User: The target is a bacterial DZANK-type domain-containing protein: MNHMKRYALCPVCNFFVPAESEEQFCPICGAKLIRECLHCGKPITNPYDRFCPFCGEPYRKKHSRGKSKGKNL

The starting binder is an antibody Fv: VH: QVQLVQSGAEVKKPGSSVKVSCKASGYTSDYSPTNWVRQAPGQGLEWMGEIYADDGAAYYNEKFKAKATITADKSTSTAYMELSSLRSEDTAVYYCARLMDDNGNERLYWGQGTTVTVSS VL: DIQMTQSPSSLSASVGDRVTITCRASQDIRKSANWYQQKPGKAPKLLIYYASNLMSGVPSRFSGSGSGTDFTFTISSLQPEDIATYFCQQRFSRPATFGGGTKVEIK

Predicted complex (target, then binder):
């Protein structure tokens, strides 16, 4: 059985790395990387997902119920 | 426009304090830390610390832990750094830096710098 | 604290020359090294993150490489507008330390 690749991603920006690389911080902004969904704790297996496939909560704060990260005000 | 705007230059006497502000104009996440970096005249860059506006957690370079107090007000998108018991060696330019988003283009923005001059 | 030892401290080169700057980290920082450009009187500008990734809009003559403890920043063909001081930085652990800087001048 193939083992799913796991990732660490920045919850603020689009940066990500393989989970085994052991980085703790985003090199761009300094935010602490997450390796699992902040809501349900499931590991991150697709760093391009906007939402956790198990619970539906956003991985990145820019995709929360608030203002979209991709827009200027 | 997307930018970080810092408070103006300060001339201070030894023993006094100063509070530098850094206001984010445009969208940034409360989870994006605001970084503080100093540069003494003719010198390199020193990371002083950072703050997360969401919970107010601040992390300091130990070298500056007794000198600086970093705070944030998320309702105004403004971070602050207060320097206490100023001495002549605190004379420097103080920068803030923070990841911000300009229409899908995420970049590390820097404030223009605040020059603090400590002299008698 | 992780020390970043940057060399050289200054250099002079001609327009069109290849310029190479190095940083050595005091411990393994994986690829968590950044490179900044600072022109006189201006704030630093992030050029390269995670050892080798160019920030959007940064000219392709700038490049970075390395992992572990040894990192290299290269300008493949120096241009007049590249006169600046360059800094490496590690973001592997707090505090996020900078190298001492390299002042690049045109001779």
């Amino acid at each position: 059985m193939n083992h799913m690749k796991r990732y660490a991603l920045c919850p603020v920006c689009n940066f990500f790395v393989p989970a085994e690389s052991e980085e703790q911080f985003c090199p761009i902004c300094g935010a602490k990387l997450i390796r699992e969904c902040l809501h349900c704790g499931k590991p991150i297996t697709n760093p391009y997902d906007r939402f956790c496939p198990f619970c539906g909560e956003p991985y990145r704060k820019k995709h929360s119920r608030g203002k979209s990260k991709g827009k200027n005000l | 426009q997307v930018q970080l705007v810092q408070s103006g230059a300060e001339v201070k006497k030894p023993g006094s304090s100063v509070k530098v502000s850094c206001k984010a104009s445009g969208y940034t996440s409360d989870y994006s830390p605001t970084n503080w970096v100093r540069q003494a005249p003719g010198q390199g860059l020193e990371w002083m610390g950072e703050i997360y506006a969401d919970d107010g957690a601040a992390y300091y370079n130990e070298k500056f832990k007794a000198k600086a107090t970093i705070t944030a007000d998320k309702s105004t998108s403004t971070a602050y750094m207060e320097l206490s018991s100023l001495r002549s060696e605190d004379t420097a330019v103080y920068y803030c830096a923070r990841l911000m988003d300009d229409n899908g283009n995420e970049r590390l923005y820097w404030g223009q710098g605040t020059t603090v001059t400590v002299s008698s | 604290d992780i020390q970043m030892t940057q060399s050289p401290s200054s250099l002079s080169a001609s327009v069109g020359d290849r310029v190479t700057i190095t940083c050595r980290a005091s411990q393994d920082i994986r690829k968590s090294a950044n490179w900044y450009q600072q022109k006189p009187g201006k704030a630093p500008k992030l050029l390269i993150y995670y050892a080798s990734n160019l920030m959007s809009g940064v000219p392709s003559r700038f490049s970075g490489s390395g992992s572990g403890t040894d990192f290299t920043f290269t300008i493949s063909s120096l241009q007049p507008e590249d006169i600046a001081t360059y800094f490496c930085q590690q973001r592997f652990s707090r505090p996020a330390t900078f190298g001492g800087g390299t002042k690049v001048e045109i001779k």

Where does it sit?

Expert: It surrounds the target's C26–A31 loop. VH meets C29–A31, V12–N14 and the helical K61 and K62, while VL covers P27, I28, F15, V17 and the stretch around E23. Numbering is sequential along each chain, and residues marked VH or VL are the binder's. All structures and outcomes here are model predictions, not experimental results.

User: The first round pairs VL R91W and R94N in CDR-L3. What happens?

Expert: The pair ranks worse than the start. VL R91 lies against target P27 and hydrogen-bonds to the C29 backbone, while VL R94 rests on target F25. The variant cannot be placed reliably. Losing those long side chains may cost both grips, but neither mutation can be blamed individually.

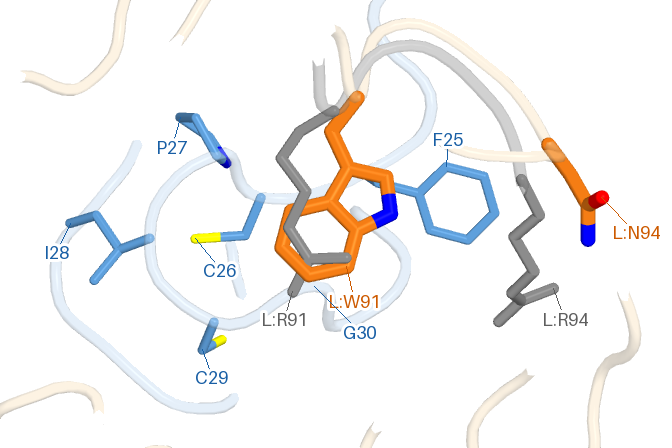
VL R91W and R94N beside target F25–G30, with old side chains gray, new ones orange and target residues blue. Only one of the repeated predictions is pictured each time, with dashes for its possible hydrogen bonds; the text follows the consensus of the predictions, so the two can differ.

User: What about VH L99T with G104P, in CDR-H3?

Expert: The modelled interface improves, making this the current lead. VH L99 touches target V12, C13, I28 and C29; the smaller threonine keeps only C29. VH 104 has no steady contact as either residue. The pose shifts, bringing VL F92 against target E22 and breaking the salt bridge from VH E106 to target K62. The contacts don't clearly explain the gain.

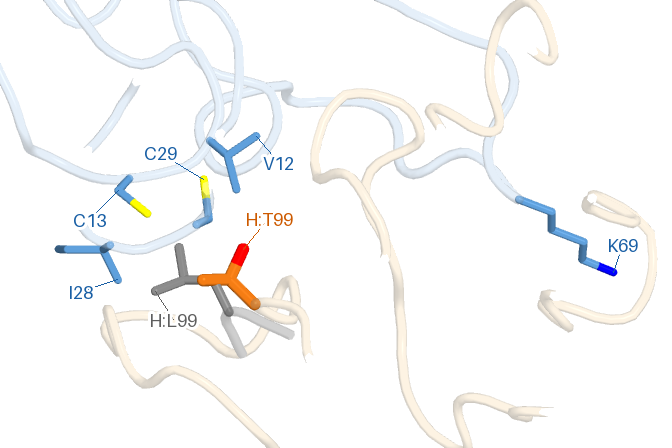
VH L99T with target V12, C13, I28, C29 and K69.

User: And VL N34I, in CDR-L1?

Expert: It is predicted to be strongly deleterious. The amide of VL N34 hydrogen-bonds to the backbone of target P27. Isoleucine cannot make that bond, and the model no longer settles on a binding mode, suggesting that this polar contact is an anchor.

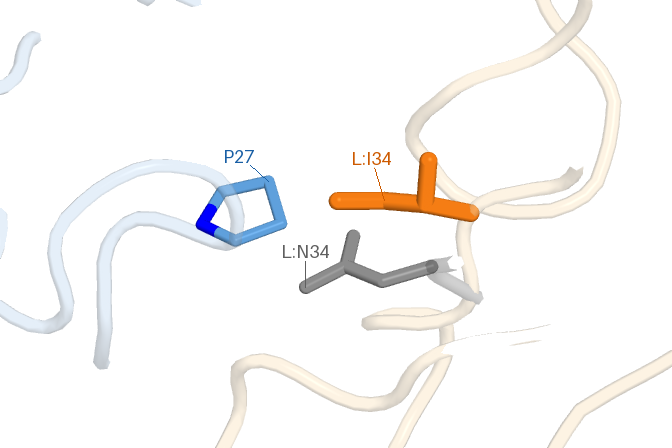
VL N34I with target P27.

User: How does VL Y50F fare in CDR-L2?

Expert: It ranks far worse. VL Y50 nestles against target F15, V17, E23 and P27 and hydrogen-bonds to E23. Phenylalanine removes only the hydroxyl, yet the placement becomes uncertain, so that bond probably matters in this lead.

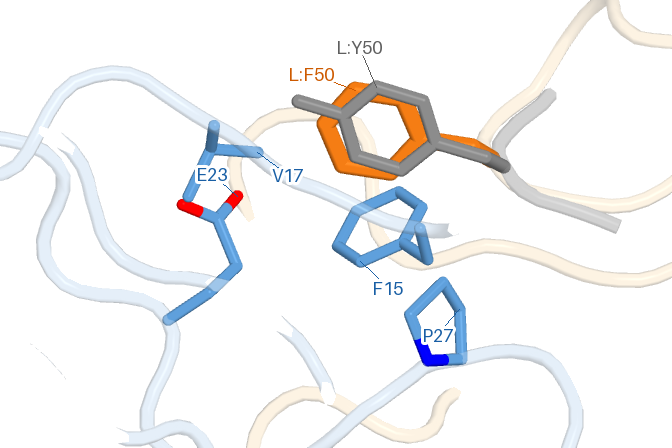
VL Y50F with target F15, V17, E23 and P27.

User: And VL Y50I at the same position?

Expert: The modelled interface deteriorates sharply, again with no dependable pose. Isoleucine gives up both the hydroxyl that bonds to target E23 and the broad ring. Hydrophobicity alone seems insufficient in this design.

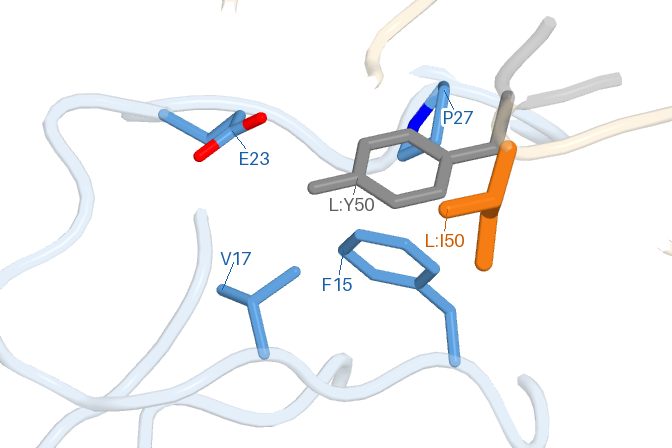
VL Y50I with target F15, V17, E23 and P27.

User: What does VH E50H do in CDR-H2?

Expert: It is predicted to be neutral, so the lead stays. Glutamate and histidine both merely graze target G30, which suggests that the negative charge contributes little.

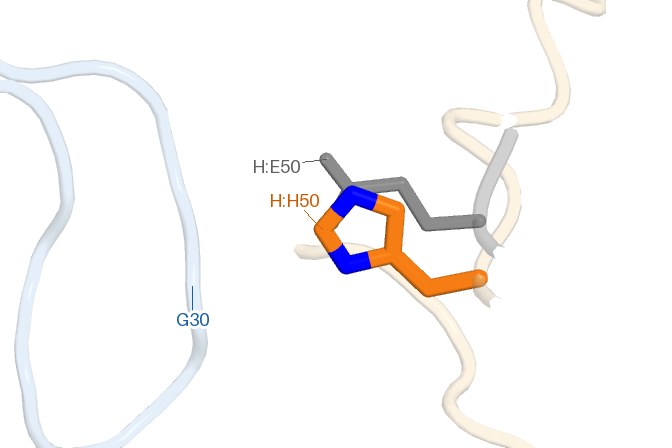
VH E50H with target G30.

User: How about VL S32K, in CDR-L1?

Expert: This is far inferior by the score. VL S32 only brushes target E23. Lysine might seem a natural partner for that acid, but the variant has no reliable placement. There may be too little room for a long side chain, though the contacts cannot confirm it.

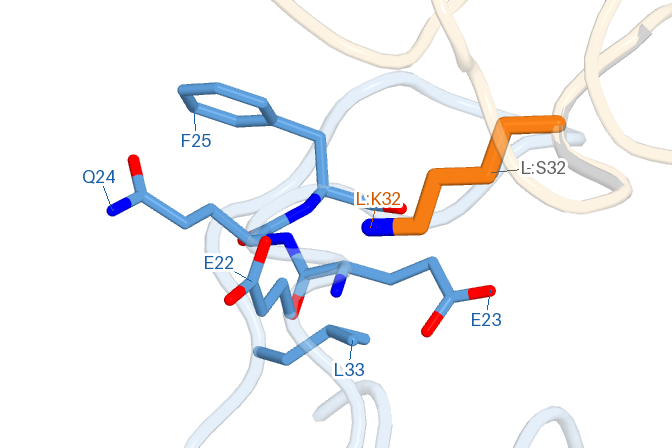
VL S32K laid onto the earlier design's pose, with target E22–F25 and L33.

User: What comes of VH D54W, in CDR-H2?

Expert: It ranks better and joins the current lead. A small acid becomes a large aromatic, yet neither touches the target consistently in this pose. The contacts leave the gain unexplained.

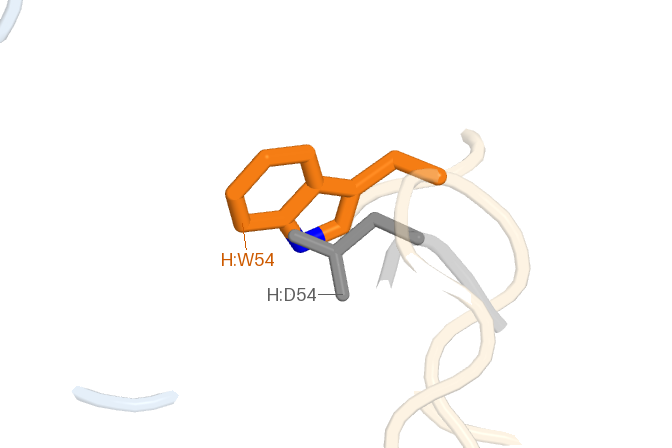
VH D54W, with no target residue close enough to be drawn.

User: And VH G26S, in CDR-H1, together with VL R94Q?

Expert: The pair ranks about level and is not kept. VH 26 has no lasting target contact before or after. VL Q94 rests on target F25 as arginine does, so that contact apparently needs no positive charge. Elsewhere, VH S29 loses its hydrogen bond to the target K61 backbone, and VH S32 and P33 part from target V12 and G30, respectively.

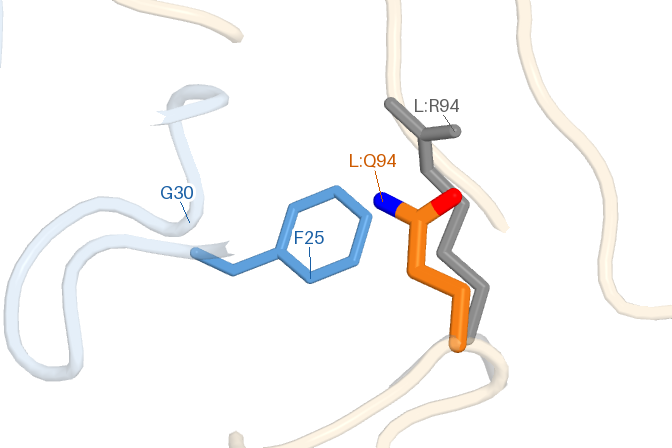
VL R94Q with target F25 and G30.

User: What about VH G26S alone?

Expert: It is predicted to be harmless, with no gain to carry forward. Like glycine, serine makes no steady contact, although VH D101 loses touch with target K62. Comparing these two rounds suggests that VL R94Q is roughly neutral too.

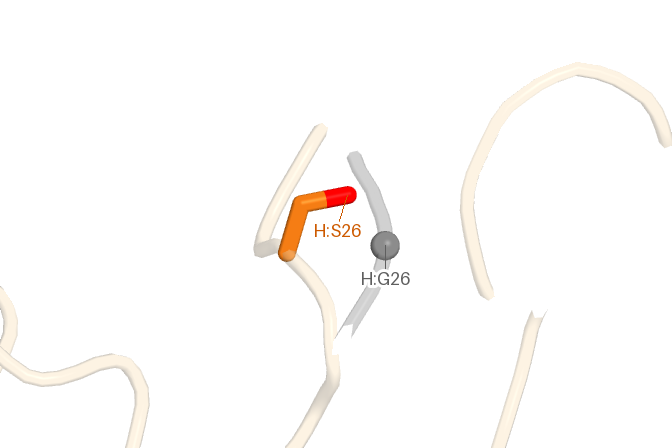
VH G26S, with no target residue near enough to be shown.

User: How does VH P33L do, in CDR-H1?

Expert: It is predicted to be beneficial and enters the current lead. Proline touches target C29, G30 and A31, whereas leucine keeps only A31. The pose shifts, and VH W54 now lies against target V12 and K61. VH S32 leaves target V12, while VH S29 and Y52 lose hydrogen bonds to the backbone of target K61 and G30, respectively. Tryptophan covering the valine and the lysine's aliphatic stem plausibly outweighs those losses.

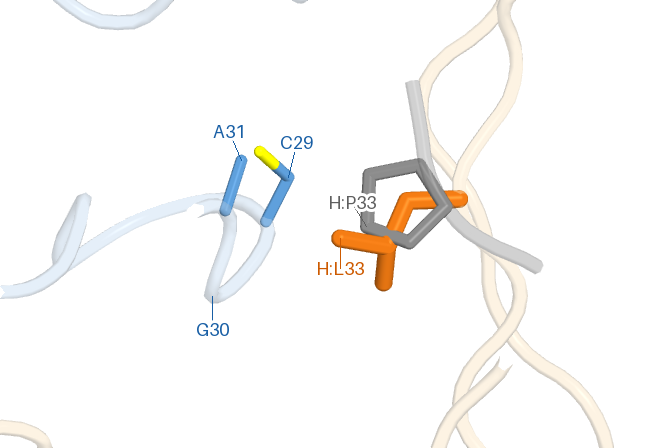
VH P33L with target C29, G30 and A31.

User: What happens with VL N34L?

Expert: It ranks much worse. Leucine sits against target P27 but cannot make asparagine's hydrogen bond to its backbone. New contacts from VH L33 to target C29 and G30, and from VL R91 to target G30, do not compensate. Together with VL N34I, this points to a need for the hydrogen bond.

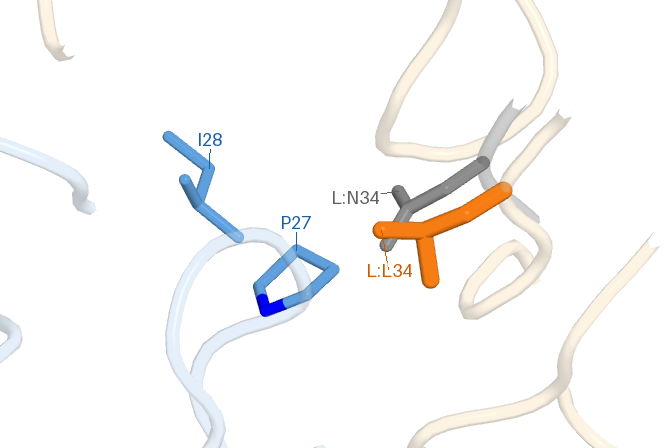
VL N34L with target P27 and I28.

User: And VH Y31F, in CDR-H1?

Expert: The modelled interface is about as good as before, and the lead stands. Tyrosine lies along target K61 and K67, while phenylalanine retains just K61. Both the hydroxyl and the K67 contact appear dispensable.

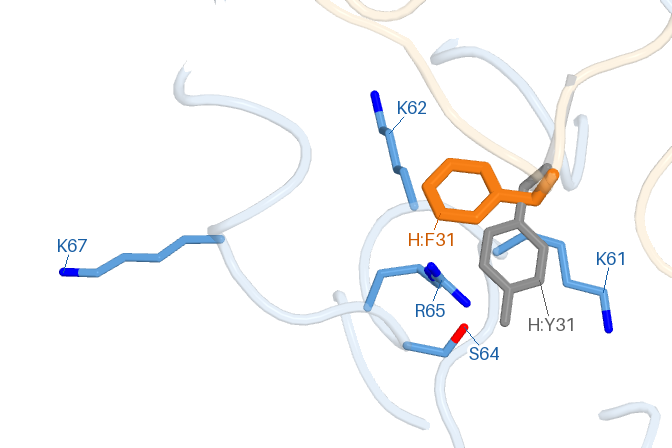
VH Y31F with target K61, K62, S64, R65 and K67.

User: What if VL R30H, in CDR-L1, is combined with VL Y50I?

Expert: The combination is comparable by the score and is not adopted. VL H30 still touches target E22 but loses arginine's salt bridge to it and the contact with E23. VL I50 keeps target F15, E23 and P27, without V17 or the hydrogen bond to E23.

VL Y49 also leaves target I28, and VL R91 loses its bond to the target C29 backbone. Meanwhile VH D101 gains a salt bridge to target K62, and VH T99 and L108 reach target C13 and I28, respectively, which may compensate. VL Y50I alone is very harmful in the earlier lead, but the background has changed too, so the tolerance cannot be credited to VL R30H.

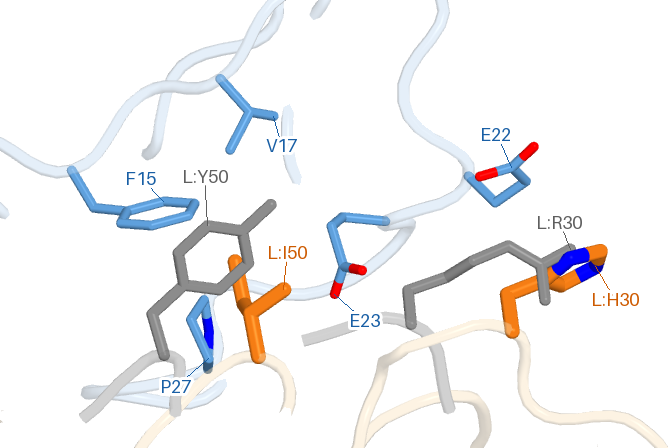
VL Y50I and R30H with target F15, V17, E22, E23 and P27.

User: How about VH Y31D with VH E106L, the latter in CDR-H3?

Expert: Together they are predicted to be neutral, leaving the lead unchanged. VH D31 touches target K61 and K62 instead of K61 and K67, putting an acid among lysines, though without a salt bridge. VH L106 keeps target C13 and trades glutamate's contact and hydrogen bond with N14 for a hydrophobic contact with I28. Each mutation may be tolerated, or their effects may cancel.

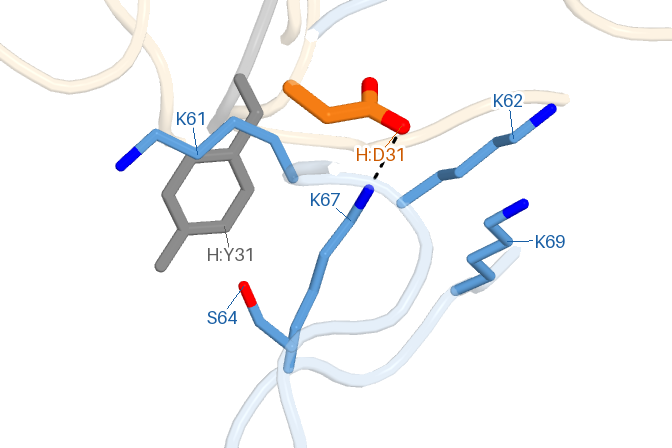
VH Y31D with target K61, K62, S64, K67 and K69.

User: What does reverting with VH P104G do?

Expert: It is superior by the score and becomes the current lead. Proline just skims target N14, and glycine has no stable contact, so any benefit may come from a more flexible CDR-H3. This hints that VH L99T drives the second round's gain, though it is never tried alone on the starting design.

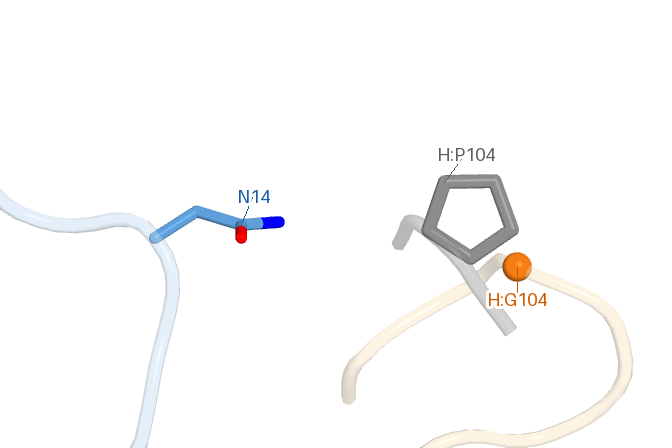
VH P104G with target N14.

User: And reverting with VH L33P?

Expert: The modelled interface deteriorates greatly, so leucine stays. Proline regains target C29 and G30 alongside A31, and the pose shifts. VH S29 and S32 meet target V12, and VH Y52 bonds to the target G30 backbone again. However, VH W54 loses target V12, VH Y31 loses target K62, and VH D30 loses target K67. This supports the inference that leucine helps through the pose it allows, including tryptophan's seat on V12.

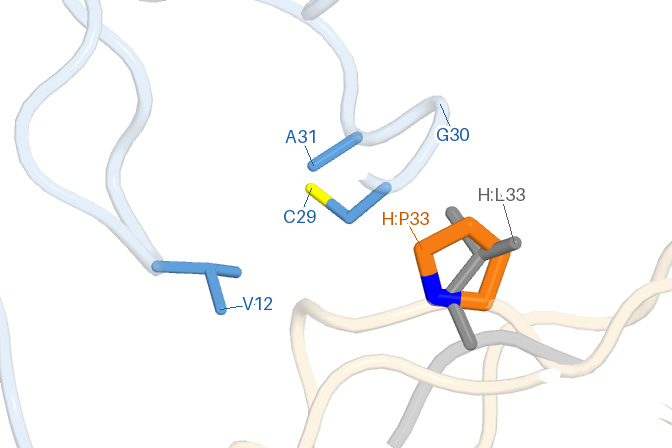
VH L33P with target V12, C29, G30 and A31.

User: Which design is best overall?

Expert: The one carrying VH P33L, D54W and L99T, with VH G104 restored and VL unchanged. It ranks far better than the start, and its interface is predicted with confidence.

Its sequence is: VH: QVQLVQSGAEVKKPGSSVKVSCKASGYTSDYSLTNWVRQAPGQGLEWMGEIYAWDGAAYYNEKFKAKATITADKSTSTAYMELSSLRSEDTAVYYCARTMDDNGNERLYWGQGTTVTVSS VL: DIQMTQSPSSLSASVGDRVTITCRASQDIRKSANWYQQKPGKAPKLLIYYASNLMSGVPSRFSGSGSGTDFTFTISSLQPEDIATYFCQQRFSRPATFGGGTKVEIK

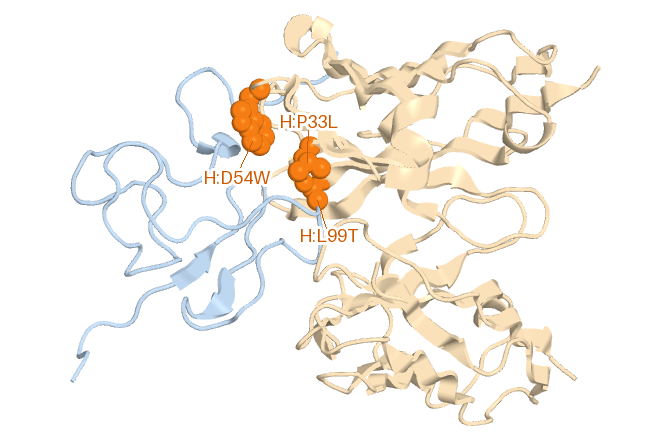
The whole final complex, target pale blue and binder pale orange, with side chains that differ from the start as orange spheres.

User: So what does this target want from a binder?

Expert: The predictions favor polar partners for the exposed backbone of the target's C26–A31 loop. VL N34 bonds to target P27, and both hydrophobic replacements rank far worse. VL R91 and VH N35 bond to target C29, though neither is tested alone. Tyrosine is the safest choice at VL 50, covering target F15, V17 and P27 while bonding to E23; isoleucine is tolerated only in a later, differently mutated design.

In VH, the predictions favor leucine at 33 against target A31, a large aromatic at 54 over target V12 and K61, probably a small threonine at 99 beside target C29, and glycine at 104. There is more freedom at VH 26, 31 and 50, and at VL 94, where arginine or glutamine can rest on target F25.

What they disfavor is hydrophobic residues at VL 34, lysine in place of the small VL S32, VL R91W with R94N, stripping the VL Y50 hydroxyl on its own, and proline at VH 33 or 104 in the final background.